# Designing a minibinder against a bacterial DUF4325 protein

The surface that the binder covered on this bacterial DUF4325 domain-containing protein was made of loops and adjoining stretches of helix, with hydrophobic side chains lying among polar and charged ones.

Target sequence: MELKKILGSSLATNPKQGKSFFSSLNKAAKGSNEIEISFEGIELLSSAFLNESIGKFVMMFPDKESNVKFIYPSDQPIFETKVNDVLDNVKMGDKYDEWLENAQTH

Starting design, an 89-residue minibinder: MSKEELFRLVDLILEIKRENGYQSREEAEAISAHKSRRGRLAEIYGSLPEDEREGFRMALLEDVILLIREAIKYMGKEEFVKEVRKRLN

Modelled complex:
């Protein structure tokens, strides 16, 4: 799956794009055991986008996480760090829910 | 924080990394690519509605935070702050 083609943009920066990509992930998961996500051509990437797309997918389908592969552009080494941070937060599920509740209260 | 301030911070941190000799080949490529795409990104920003501009700025802010974290990991907080102060005068 080429993210730039699916979004029609080099920017992956908002939750609306994330929700749209999440729908594409769900559809792809029904058709294949393996999903490859390419960030080639993406110029900016945000946690807001990732949380609503890849993060939500892995949260809802944790048994499929090992089937998701990523291709990062060599000139954007930060992208892998951002994706890994999002996935780490999903794996801390109980603590993430508690953290979110505290952030909303404060 | 404005888009311009965020781009200036990215440039500042990348110059500190370059001048302090901990730059890998991958980091050199990232610096060159960032400089070449900044003009294009500024044009794109100008065409965005405000809610999309906010997302753009938040993505840049995340970049700044990660670059600072990496720089501190390599050179230590005291040396990084010293290098930042040099460039703000």
């Amino acid at each position: 799956m080429e993210l730039k083609k699916i979004l029609g943009s080099s920017l992956a920066t908002n939750p609306k794009q994330g929700k749209s990509f999440f729908s594409s992930l769900n559809k792809a998961a029904k058709g294949s055991n393996e999903i490859e996500i390419s960030f080639e051509g993406i110029e900016l990437l945000s946690s807001a986008f990732l949380n609503e797309s890849i993060g939500k997918f892995v949260m809802m389908f944790p048994d499929k996480e090992s089937n998701v592969k990523f291709i990062y552009p060599s000139d954007q080494p930060i992208f892998e760090t951002k994706v890994n941070d999002v996935l780490d937060n999903v794996k801390m599920g109980d603590k993430y829910d508690e953290w979110l509740e505290n952030a909303q209260t404060h | 924080m404005s888009k311009e301030e965020l781009f200036r911070l990215v440039d500042l941190i990348l110059e500190i990394k370059r001048e302090n000799g901990y730059q890998s080949r991958e980091e050199a490529e990232a610096i060159s690519a960032h400089k070449s795409r900044r003009g294009r990104l500024a044009e794109i920003y100008g065409s965005l509605p405000e809610d999309e501009r906010e997302g753009f700025r938040m993505a840049l802010l995340e970049d700044v935070i990660l670059l600072i974290r990496e720089a501190i990991k390599y050179m230590g907080k005291e040396e990084f702050v010293k290098e930042v102060r040099k460039r703000l005068n």

The binder met this surface with its second and third helices and the loop between them. Every structure and binding outcome described here was predicted by computation, not measured. Each variant carried one substitution and was compared with the best design so far, initially the starting design.

## The surface around target Glu43, Leu44 and Ser47

The first variant, Leu41→Arg, changed a residue in binder helix 2 that rested against target Glu43. The modelled interface deteriorated. Arginine touched target Leu44 and hydrogen-bonded to Gln76 and the Glu43 backbone, but binder Leu60 lost its contact with Leu44. The new bonds may not have repaid the lost hydrophobic packing.

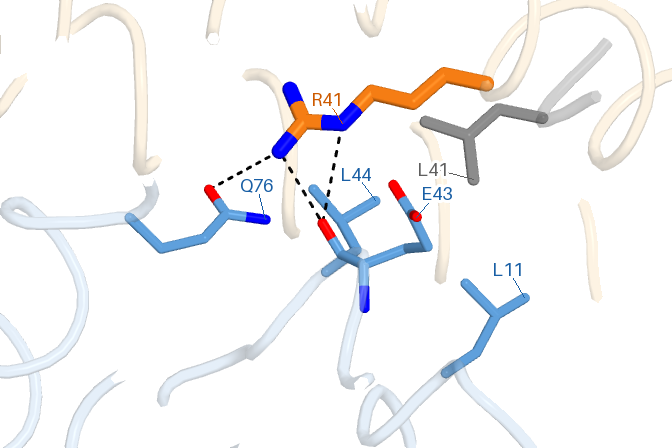
Leu41→Arg, with the old side chain in gray, the new in orange, and target Leu11, Glu43, Leu44 and Gln76 in blue. The close-ups each come from a single predicted structure, whose polar contacts are dashed; some don't hold up in repeat predictions, and the text doesn't count them.

In helix 3, Leu60→Phe enlarged a side chain that lay against target Leu44. A sharp deterioration of the modelled interface followed. The ring only grazed Leu44, and binder Leu41, Ala59 and Glu62 each lost a contact, suggesting that its bulk unsettled the surrounding fit.

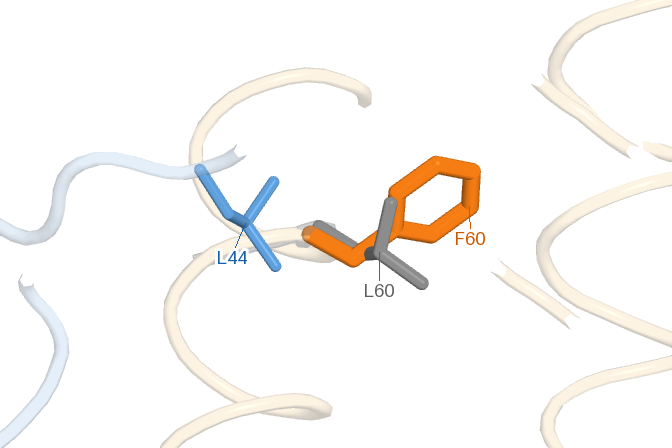
Leu60→Phe beside target Leu44.

Glu62→Pro replaced a helix 3 residue that touched target Ser46, hydrogen-bonded to the side chain and backbone of Ser47, and formed a salt bridge with Lys82. The modelled interface deteriorated greatly, and the binder could not be placed reliably. Proline cannot supply those polar bonds and probably also distorted the helix.

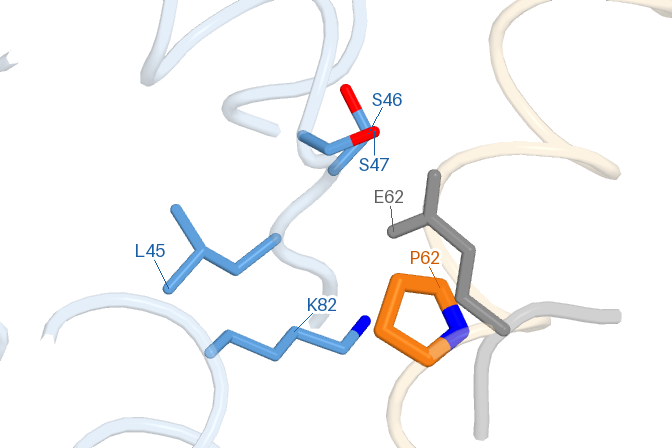
Glu62→Pro laid onto the earlier design's pose, with target Leu45, Ser46, Ser47 and Lys82.

Binder Arg37, in helix 2, leaned on target Glu43 and hydrogen-bonded to Gln76. With Arg37→Leu, the modelled interface deteriorated severely. Leucine still touched Glu43 but made no hydrogen bond, and it likely suited this acidic, polar patch poorly.

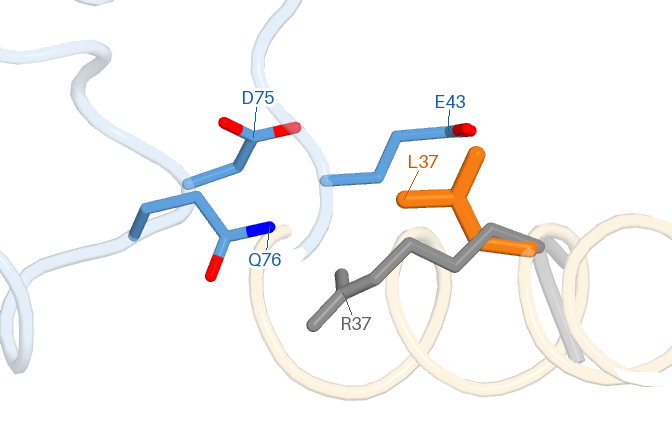
Arg37→Leu among target Glu43, Asp75 and Gln76.

Ala59→Ser added a hydroxyl to a helix 3 residue that nestled against target Leu44 and Ser46 and bonded to Lys82 through its own backbone. The modelled interface deteriorated. Serine traded these contacts for a hydrogen bond to the backbone of target Leu45, apparently a poor exchange.

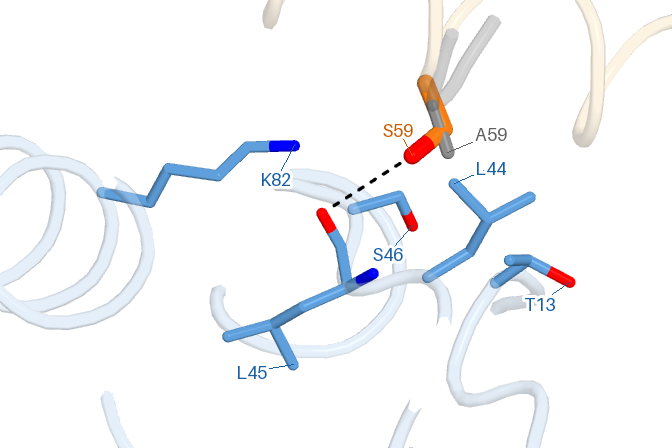
Ala59→Ser near target Leu44, Leu45, Ser46 and Lys82.

Back in helix 2, Leu41→Ala shortened the leucine lying on target Glu43. This variant's modelled interface deteriorated. Alanine kept that contact, but among several shifts, binder Arg37 swapped target Gln76 for a salt bridge with Asp75, and binder Leu60 came off target Leu44. A longer side chain may help support its neighbours.

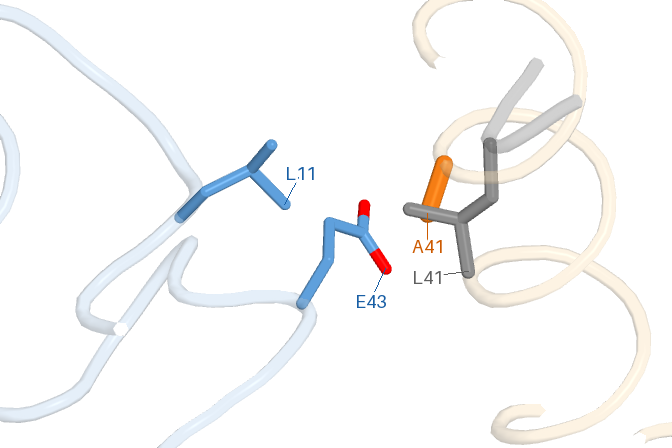
Leu41→Ala with target Leu11 and Glu43.

Leu41→Ile kept the size of the same Glu43-facing residue but moved its branch point. Again the modelled interface deteriorated. Isoleucine still touched Glu43, and binder Arg37 gained salt bridges to target Glu43 and Asp75, so the contacts did not explain the result.

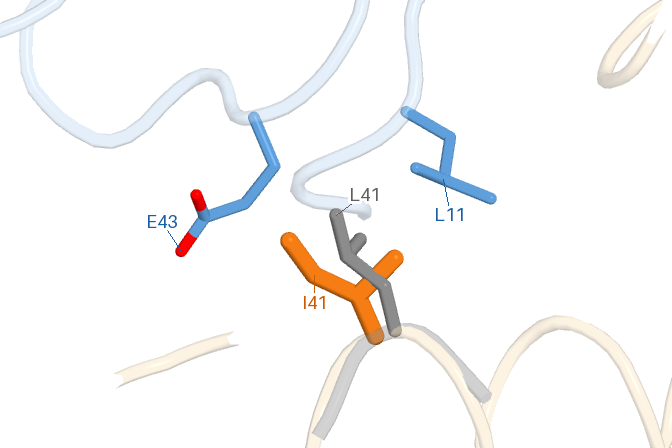
Leu41→Ile with target Leu11 and Glu43.

## Target Leu11, Leu44 and the loop around Ser74

Leu48→Phe put a ring in the binder's connecting loop, where leucine touched target Leu11. The modelled interface deteriorated sharply. No dependable binding arrangement emerged, perhaps because the ring could not fit the leucine's space.

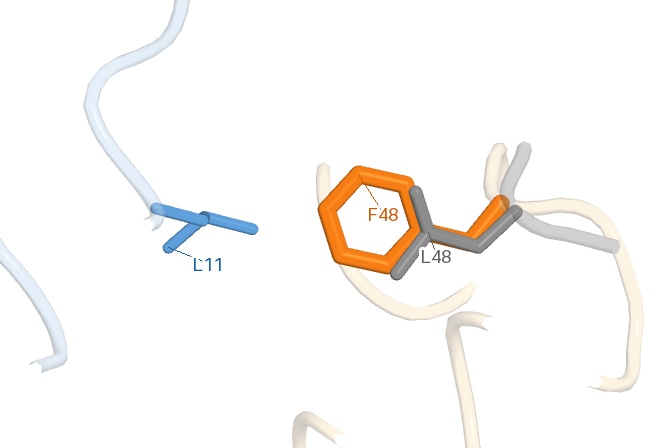
Leu48→Phe beside target Leu11.

Binder Phe56, in helix 3, spanned target Leu11 and Leu44. The substitution Phe56→Lys caused a large deterioration of the modelled interface and left the binder's position uncertain. Covering two leucines with a charged side chain was probably costly, since a buried charge must give up its surrounding water.

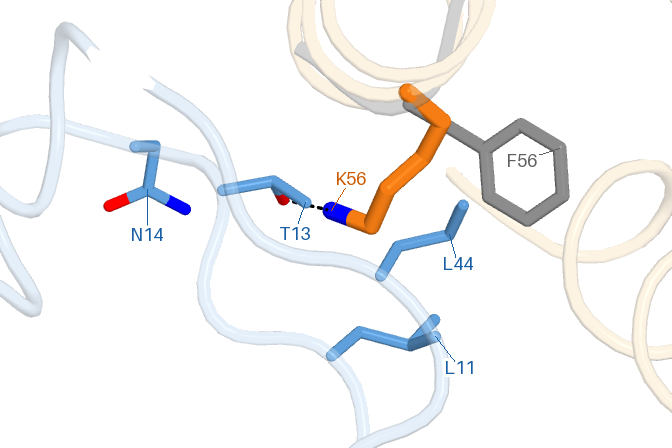
Phe56→Lys near target Leu11, Thr13, Asn14 and Leu44.

Glu29→Leu removed a charge from helix 2, at a residue that only brushed target Ser74 and Asp75. The modelled interface was essentially unchanged, and the substitution was not kept. Leucine made the same faint contacts, suggesting that little depended on this position in the starting design.

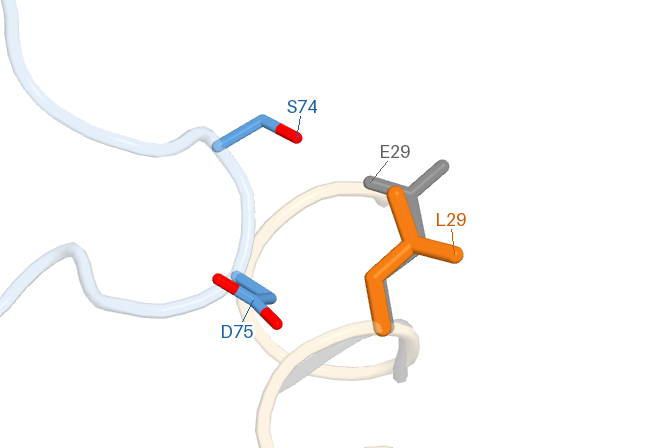
Glu29→Leu next to target Ser74 and Asp75.

Leu60→Glu introduced a charge where the binder's leucine met target Leu44. Here the modelled interface deteriorated greatly. Glutamate still reached Leu44, so the likely problem was chemical: a carboxylate is a poor partner for a hydrocarbon surface.

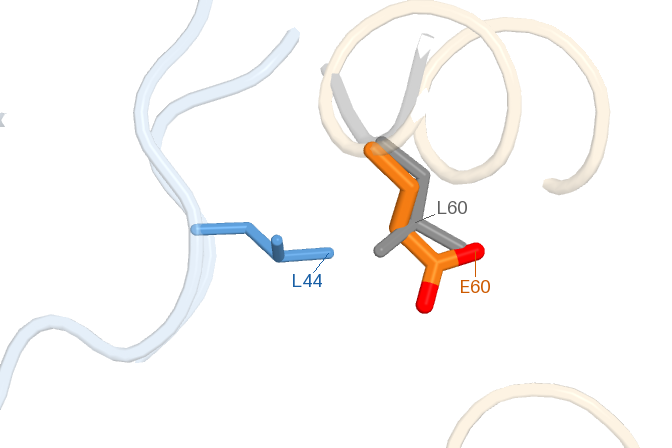
Leu60→Glu beside target Leu44.

Leu48→Trp gave the loop residue touching target Leu11 a double ring. The deterioration in the modelled interface was large, with no trustworthy placement of the binder. Together with the phenylalanine variant, this suggested that size and shape mattered here as well as hydrophobicity.

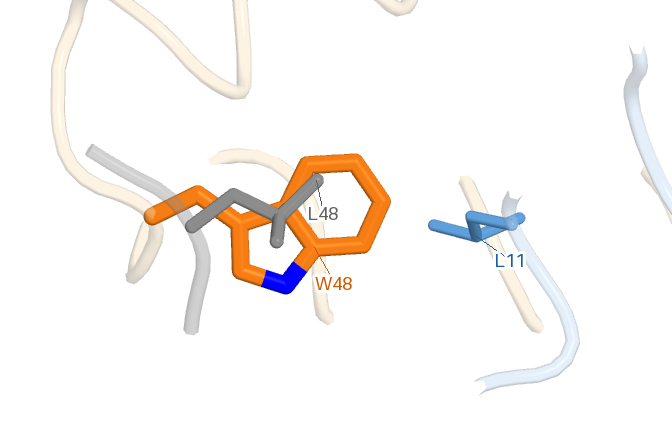
Leu48→Trp beside target Leu11.

## The target's Glu43 loop and the helix bearing Lys82

Arg40→His altered a helix 2 residue that formed a salt bridge with target Glu43. The modelled interface held about level, and arginine was retained. Histidine hydrogen-bonded to Glu43, which may have compensated for the bridge, while binder Arg37 switched from target Gln76 to Asp75.

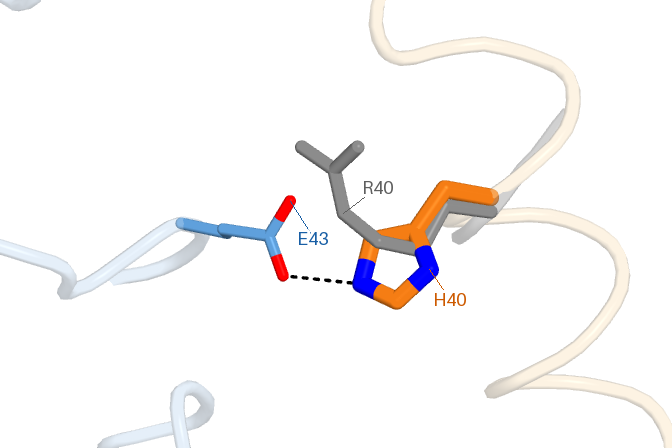
Arg40→His facing target Glu43.

Leu66→Val trimmed a helix 3 side chain that lay across target Ile78, Thr81 and Lys82. The modelled interface improved, making this variant the best design so far. Valine kept the contacts with Ile78 and Thr81 but no longer pressed on Lys82. It may have relieved crowding around that lysine, the salt-bridge partner of binder Glu62 and Asp63.

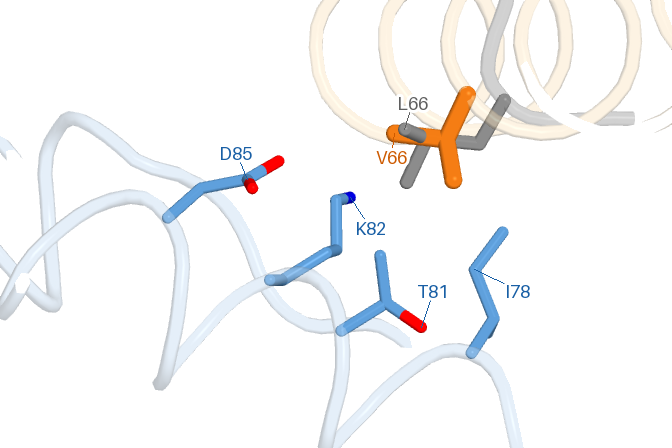
Leu66→Val with target Ile78, Thr81, Lys82 and Asp85.

With Val66 carried forward, Leu60→Phe was tried again at the contact with target Leu44. The modelled interface deteriorated steeply. Phenylalanine again hardly met Leu44, while binder Leu41 lost target Glu43 and binder Phe56 lost target Leu11. The ring seemed to disturb its neighbours in either background.

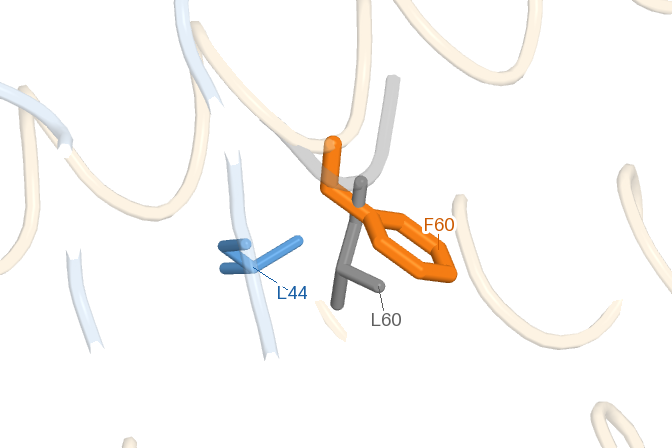
Leu60→Phe beside target Leu44.

Leu41→Lys, also made in the Val66 design, placed a flexible, positive side chain where leucine touched target Glu43. The modelled interface improved, and this became the best design so far. Lysine lay against Glu43 without forming a salt bridge. Binder Arg37 gave up its hydrogen bond to target Gln76 for one to the Ile42 backbone and a salt bridge with Asp75, and binder Glu29 settled against target Ser74.

Lysine's slender chain may have brought charge to an acidic region while fitting better than arginine, alanine or isoleucine, although those were tested before Val66 was present. The Asp75 bridge alone could not explain the gain, because it had appeared with all three.

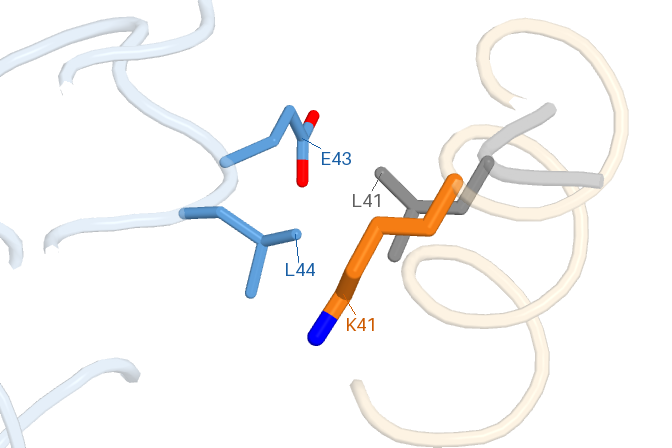
Leu41→Lys with target Glu43 and Leu44.

In the design carrying Lys41 and Val66, Arg40→Glu reversed the charge of a residue that touched target Glu43 and formed a salt bridge with it. The modelled interface deteriorated heavily. Glutamate found no lasting partner, and binder Glu26 and Glu29 lost their respective contacts with target Pro77 and Ser74. Repulsion from Glu43 plausibly shifted helix 2, a penalty that histidine would have avoided.

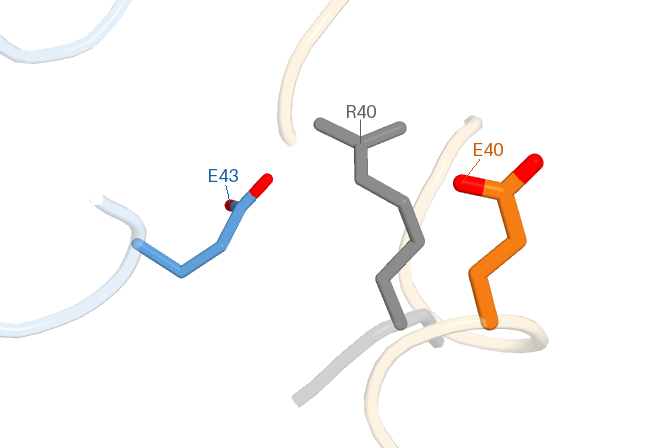
Arg40→Glu facing target Glu43.

Glu62→Gln neutralized the binder residue that engaged target Ser46, Ser47 and Lys82, while nearly preserving its shape. The result was a large deterioration of the modelled interface. Glutamine retained the hydrogen bonds to Ser47 but lost the packing and the Lys82 salt bridge, and the contacts of binder Glu26 with target Pro77 and of binder Glu29 with target Ser74 again disappeared. As proline also lacked it, the negative charge appeared important.

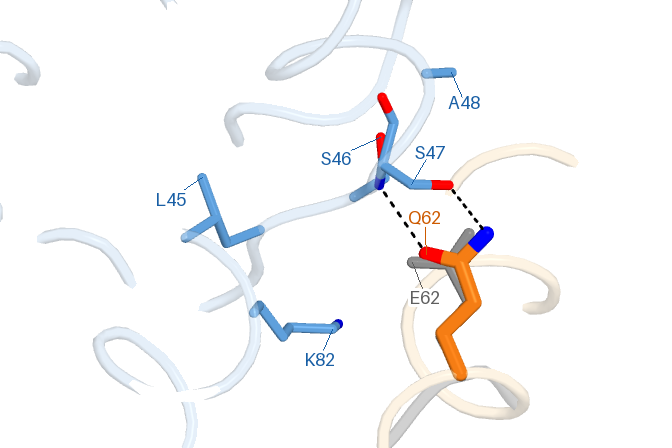
Glu62→Gln near target Ser46, Ser47 and Lys82.

## The interface as a whole

The best design overall combined Leu66→Val and Leu41→Lys. Its modelled interface was greatly improved over that of the starting design and was predicted with confidence.

Final sequence: MSKEELFRLVDLILEIKRENGYQSREEAEAISAHKSRRGRKAEIYGSLPEDEREGFRMALLEDVIVLIREAIKYMGKEEFVKEVRKRLN

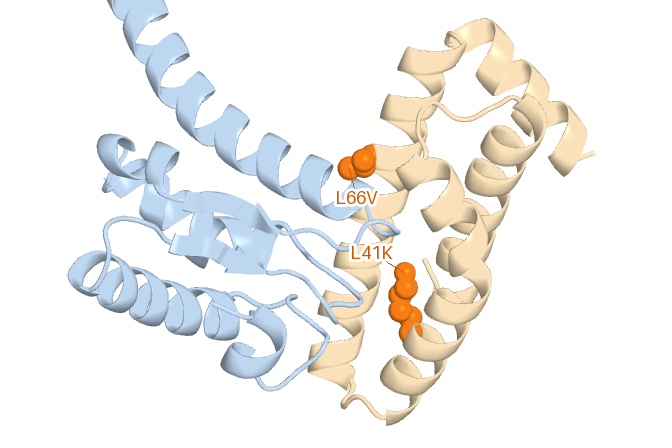
The final complex, with the target in pale blue, the binder in pale orange, and the side chains from Leu41→Lys and Leu66→Val as orange spheres.

The predictions favored a closely fitted hydrophobic cover for target Leu11 and Leu44, supplied by binder Leu48, Phe56, Ala59 and Leu60, along with the untested Ile44. They argued against aromatic rings at 48 or 60, lysine at 56, serine at 59 and glutamate at 60.

Facing target Glu43 and Asp75, they favored long, positive side chains on binder helix 2: Arg37, Arg40 and Lys41. Position 40 tolerated histidine but not an acid, and leucine suited position 37 poorly. At 41, positive charge alone seemed insufficient, since arginine fared worse than leucine.

On binder helix 3, the predictions favored glutamate at 62, linking target Ser47 and Lys82, and a compact valine at 66 against target Ile78 and Thr81. Binder Asp63 and Arg69 added salt bridges to target Lys82 and Asp85 but were never varied. The change to avoid in this region was removing the Glu62 carboxylate, for which even glutamine was predicted to be a poor replacement.